An arginine stood out at this site, a long, charged side chain on a strand among isoleucines and valines. It belonged to the target, the RlpA-like protein double-psi beta-barrel domain-containing protein from Botryobasidium botryosum FD-172 SS1.

Target sequence: MFSYLLTLVSLSFTSLVAAQIVKTGTLTSYGPQLTNITCGGSCVNNYGWIAVSQANIDDYPCGTIVRVWDPANTVSVVVPICDTCTTCANDDFEANPDVVARIGYVGASTVPGAHWDI

Starting minibinder, 83 residues long: NINFSKSDKEIYGLLDMIIDIFPKKNSKDARKELINITKSLQKLVKASNEEEREKRLKEFEKLFKEYKLDPDKLEQILKILSQ

Predicted structure:
Amino acid sequence: MFSYLLTLVSLSFTSLVAAQIVKTGTLTSYGPQLTNITCGGSCVNNYGWIAVSQANIDDYPCGTIVRVWDPANTVSVVVPICDTCTTCANDDFEANPDVVARIGYVGASTVPGAHWDI
Amino acid sequence: NINFSKSDKEIYGLLDMIIDIFPKKNSKDARKELINITKSLQKLVKASNEEEREKRLKEFEKLFKEYKLDPDKLEQILKILSQ
Repeated sequence: MFSYLLTLVSLSFTSLVAAQIVKTGTLTSYGPQLTNITCGGSCVNNYGWIAVSQANIDDYPCGTIVRVWDPANTVSVVVPICDTCTTCANDDFEANPDVVARIGYVGASTVPGAHWDI
Repeated sequence: NINFSKSDKEIYGLLDMIIDIFPKKNSKDARKELINITKSLQKLVKASNEEEREKRLKEFEKLFKEYKLDPDKLEQILKILSQ
């Protein structure tokens, strides 16, 4: 219901309708796997990155910048996609511990219902 | 290219700025445009000499204008890059 209401209201604002591609999944804190990074060493950085499923990396290739959100959509961080996660289902993803900490989950091994979008 | 920690934070801060000002539309085209311009900025900041920098700067500015992004924000981004 909210999607229809937002569409109707957004038409009155001359195309301010935002259609974000939002992926929701379990975020897993990803220990340092510094070998066999799918996108290579030139992608990784000291700020952090995420690993996504193969299907998602086909749609959002190496180096794609995404915004990662906590489940409540209150805090975000911007990082690149640099790796694939062969154990991730659908839109589940992995990120460095520092990324998990930046969305407010210091020391957590998983964050159910996290989001990432472009 | 040696000072990754500081430079990376500034780079991703600039990319966050572009994401915020980009017109949010329900389309695959808008997503492709955002991907293109963010990749262009990343190539620009990684230029290894002045000739590459000039060519990549022209490409970035062209995309910025083509996508009708705020020219004041372009000036802010270029100022940060020149520091």

All structures and outcomes here were computed, and none was confirmed by experiment. Each design was built on the best so far, called the baseline.

In the L41F design, the binder's predicted hold on the target was far stronger, and this became the baseline. The starting binder could not be placed reliably, whereas this one could. F41, on helix 2, made no consistent target contact, so the larger ring may have acted indirectly, by steadying the binder's fold.

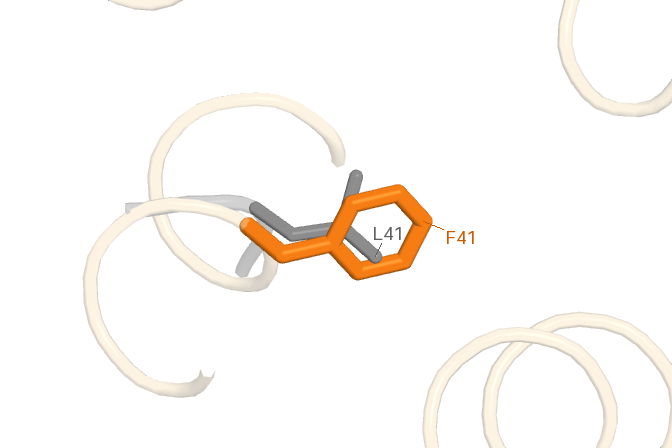
L41F, with the old side chain gray and the new one orange; target residues, blue in other close-ups, were too distant to draw. Throughout, dashed lines are the polar contacts of just the one model drawn; the discussion ignores those that don't recur across predictions.

K9M/N26Y was predicted to be roughly binding-neutral and was not kept. M9 lay against target Y47 just as the lysine had. Y26 gave a previously unengaged loop position contacts with target I21, V22, D117 and I118, but binder K25 came near target R67, and repulsion may have offset the added packing.

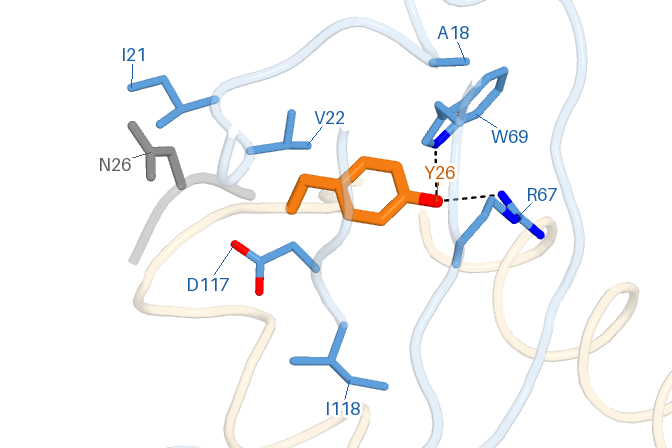
N26Y near target I21, V22, D117 and I118, with the old binder laid onto the new pose.

The binder bearing Y12S/R31L was modelled as engaging the target far less tightly than the baseline, and it had no reliable placement. Y12, on helix 1, had hydrogen-bonded to target N45 and nestled among Y47, I65, V78, V79 and P80, while R31, on helix 2, had rested on target Y60 and I118. Serine was probably too small for the tyrosine's largely hydrophobic patch, though R31L may have contributed.

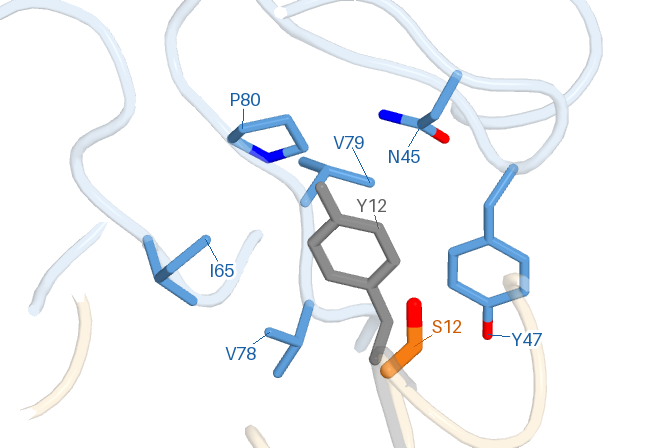
Y12S laid onto the earlier pose, among target N45, Y47, V78 and P80.

I19F/K46S appeared in the model to enhance binding and was carried forward. On helix 1, I19 had touched target I65, R67 and V78; phenylalanine kept these and reached V66 and I118. S46 gave up the lysine's hydrogen bond to the backbone of target S42, and binder Y12 and R31 lost some packing. Broader coverage of the strands plausibly outweighed those losses, but neither substitution was tested alone.

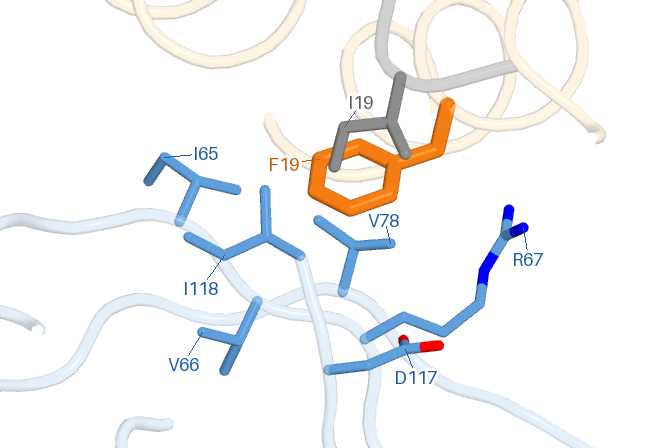
I19F against target I65, V66, R67, V78 and I118.

For D8L/D20E, binding was expected to be far weaker than the baseline's, and no dependable pose emerged. On helix 1, D8 had sat against target N45 and N46, hydrogen-bonding to the latter's backbone, and D20 had formed a salt bridge with target R67. A leucine side chain could not supply that hydrogen bond, and glutamate's extra length may have fitted poorly.

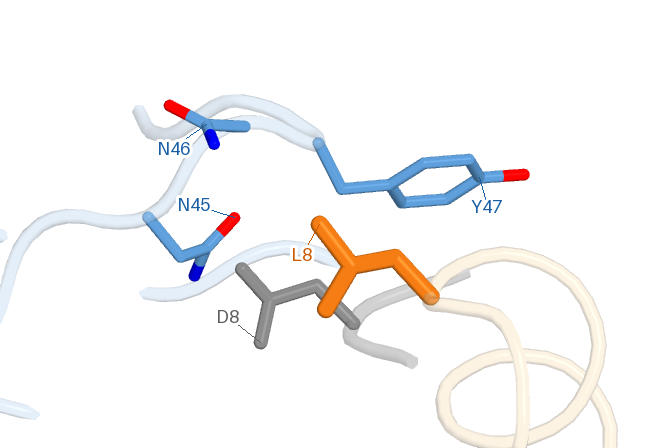
D8L beside target N45, N46 and Y47.

In the F19M/D20N design, the computed hold on the target was weaker. Methionine touched the same target residues as the ring, while N20 reduced the salt bridge with target R67 to a neutral hydrogen bond. The lost charge seemed a likely cause, although methionine's flexibility could also have mattered.

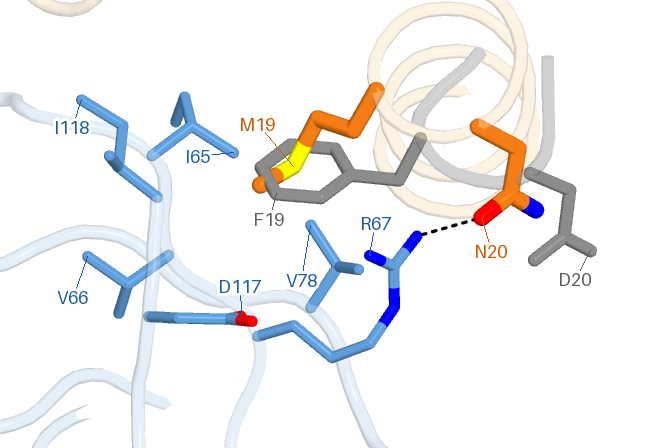
F19M/D20N around target I65, R67, V78 and I118.

D16Q/F19I was a large predicted loss for binding. D16, on helix 1, had held target R67 through both a salt bridge and a backbone hydrogen bond; glutamine retained only the packing on target V78. I19 withdrew from target V66, R67 and I118, so both substitutions took contacts away from the arginine.

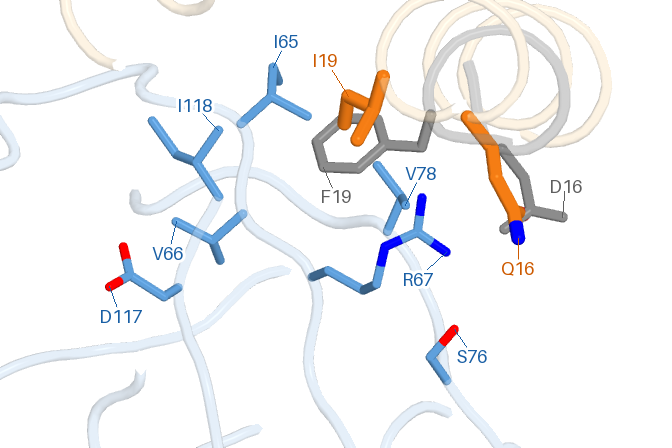
D16Q/F19I near target I65, R67 and V78.

The binder bearing K6L/K9E was predicted to engage the target more tightly and became the baseline. Position 6, in a loop, had no lasting target contact before or after, and E9 leaned on target Y47 as K9 had. The contacts did not explain the gain.

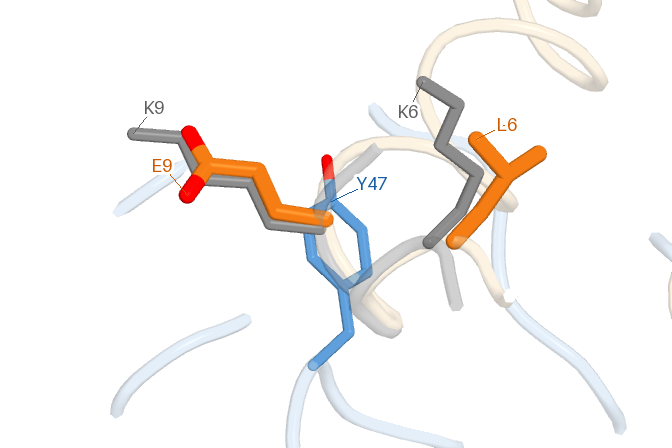
K6L/K9E, shown with target Y47.

When P23R/Q42M was modelled, it appeared to enhance binding, and both substitutions were kept. P23, on helix 1, had made no steady contact, whereas arginine reached target W69 despite approaching the like charge of R67. On helix 2, M42 replaced glutamine against target I65, arguably a better match for that nonpolar side chain. Either could have supplied the improvement.

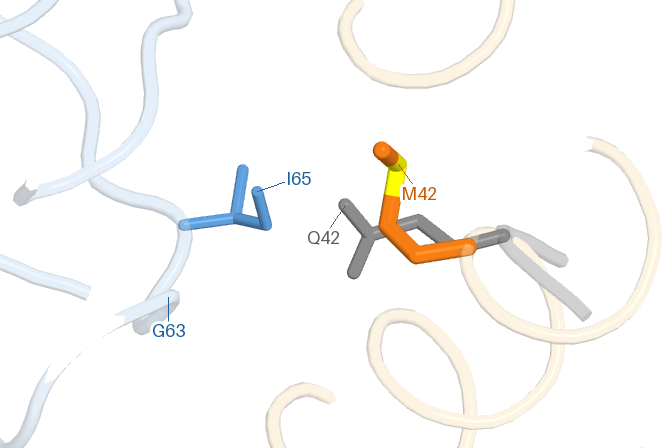
Q42M beside target G63 and I65.

For E9R/Y12M, expected binding was far weaker than the baseline's. R9 still touched target Y47, but M12 kept only target Y47 and P80, losing N45 and V79, and binder R23 left target W69. This again suggested a need for tyrosine's broad ring, though the charge reversal at position 9 may have shared the blame.

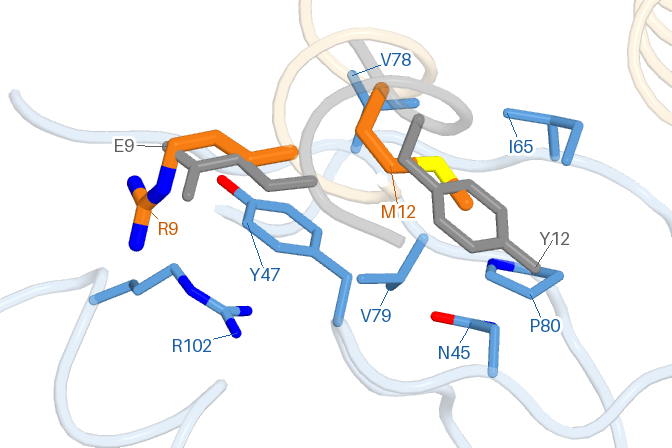
E9R/Y12M near target N45, Y47, V79 and P80.

In the F19I/M42K design, the modelled hold was far weaker. I19 retained only target R67 and V78, and K42 merely grazed target I65 and P80. Both positions thus loosened on I65, where a charged lysine was presumably a poor replacement for methionine.

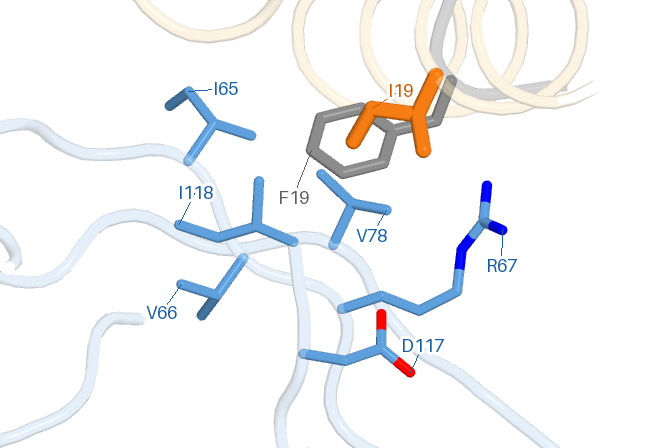
F19I among target I65, V66, R67, V78 and I118.

D8T/R23I was computed to be a large loss for binding. T8 traded the contacts with target N45 and N46, including the hydrogen bond, for packing on Y47, and I23 failed to hold target W69. The binder shifted and its M42 came off target I65, as though helix 1 had needed these widely spaced tethers.

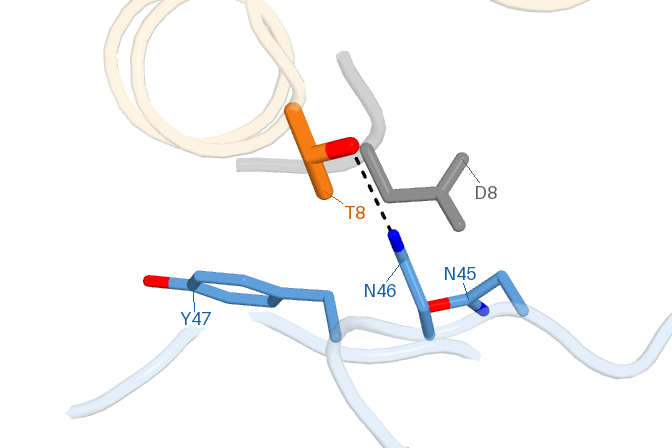
D8T beside target N45, N46 and Y47.

The binder bearing Y12W/D16Q was predicted to engage the target far less tightly than the baseline. Tryptophan added packing on target I65 and V78, and Q16 hydrogen-bonded to the backbone of target S76, but the salt bridge from position 16 to R67 was gone. The pose moved, also separating binder R23 from target W69 and binder R31 from target D117. The new contacts apparently could not repay the lost charge pairs.

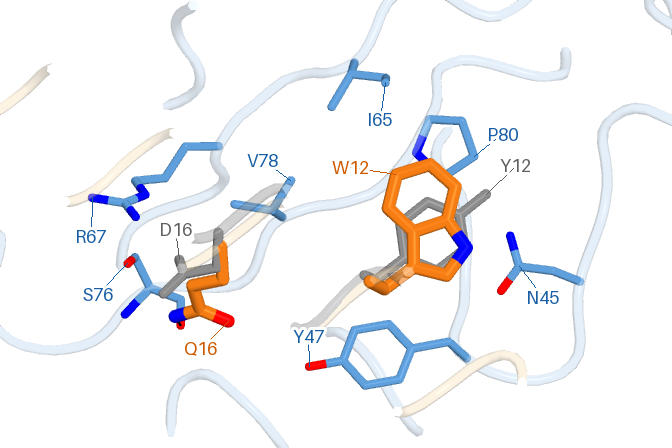
Y12W/D16Q near target Y47, I65, R67, S76 and V78.

Y12W/F19G appeared in the model to impair binding severely, leaving no trustworthy pose. Glycine removed the side chain that had spanned target I65, V66, R67, V78 and I118, and may have destabilized helix 1. Whether tryptophan added to the damage was unclear.

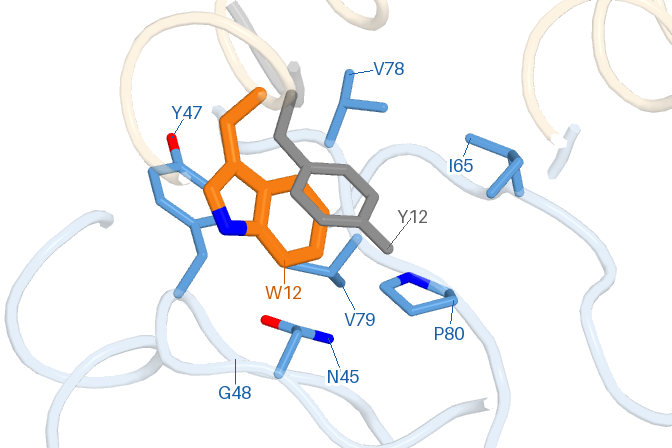
Y12W laid onto the earlier pose, among target N45, Y47, V78 and P80.

For D20E/L34W, binding was expected to fall far below the baseline's. E20 preserved the salt bridge with target R67. On helix 2, W34 kept leucine's contact with target I118 and added packing on I65 and a hydrogen bond to its backbone. Binder F19, however, lost target I65, V66 and V78, suggesting that the bulky indole had crowded it aside.

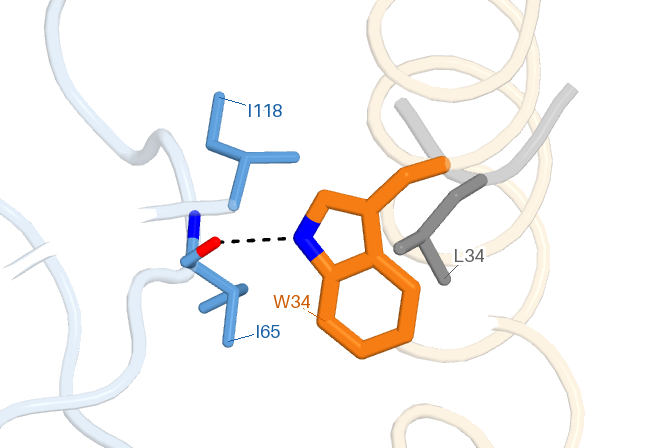
L34W against target I65 and I118.

In the F19Y/I35V design, the predicted hold was weaker. Y19 hydrogen-bonded to target Q20 and the D117 backbone but left I118, and V35 moved from target I118 to G63. In the shifted pose, binder E9 exchanged target Y47 for a salt bridge with R102, and binder D8 lost its hydrogen bond to target N46. Accommodating the hydroxyl, or shortening residue 35, may have drawn the binder out of register.

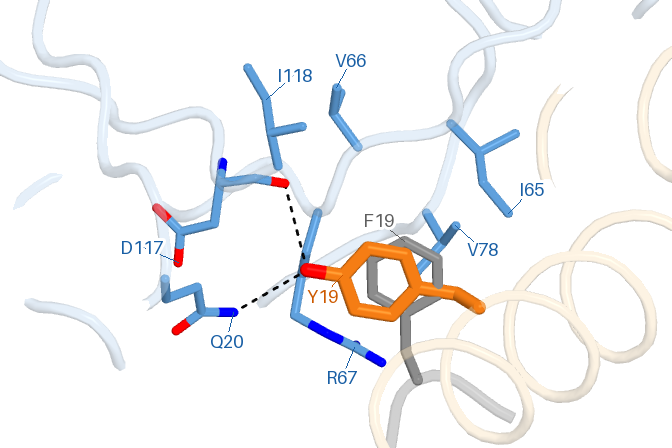
F19Y near target Q20, R67, D117 and I118.

F19I/R31P was a predicted gain for binding and was kept. I19 again touched only target R67 and V78. P31 gave up arginine's hydrogen bond to target Y60 and salt bridge with D117, but stayed on I118 and added I21. Binder R23 swapped target W69 for a hydrogen bond to the I118 backbone, and binder K28 reached target Q20. Since F19I had earlier accompanied large losses, its effect probably depended on its partner; proline near the start of helix 2 may have settled the adjoining loop against the target.

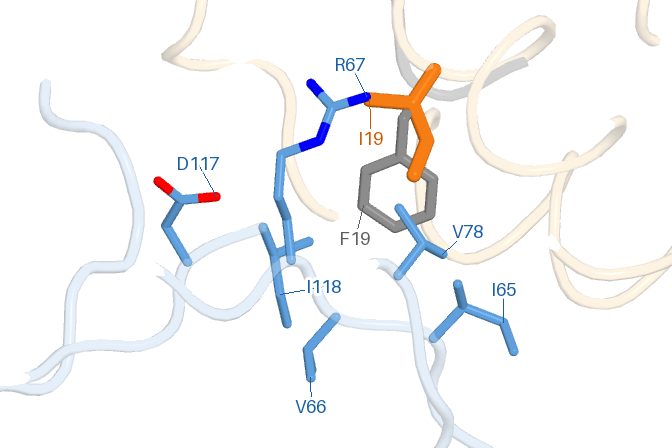
F19I with target I65, R67, V78 and I118.

That design was the best overall, predicted to bind far better than the start. It carried K6L/K9E/P23R/R31P/L41F/Q42M/K46S, with position 19 back at isoleucine.

Final sequence: NINFSLSDEEIYGLLDMIIDIFRKKNSKDAPKELINITKSFMKLVSASNEEEREKRLKEFEKLFKEYKLDPDKLEQILKILSQ

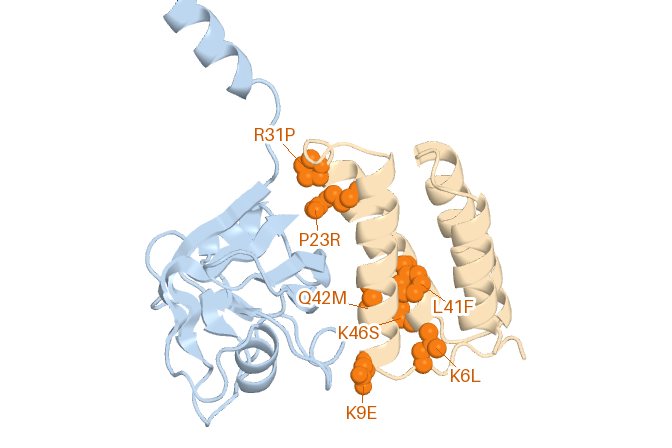
The final complex, with the target pale blue, the binder pale orange and side chains differing from the start as orange spheres.

The predictions favored a binder whose helix 1 met target R67 with aspartates at 16 and 20, laid tyrosine 12 among target N45, Y47 and V78 to P80, and offered aspartate 8 to the backbone of target N46. Position 19 suited a hydrophobe, phenylalanine or isoleucine depending on context. Binder L15, T38 and M42 covered target I65, while binder P31, L34 and I35 covered target I118, whose backbone took a hydrogen bond from binder R23. F41, the only substitution tested alone, helped without steady target contact. With the caveat that they came in pairs, the changes to avoid were neutralizing or lengthening the aspartates, replacing Y12, and introducing glycine or tyrosine at 19, tryptophan at 34 or lysine at 42.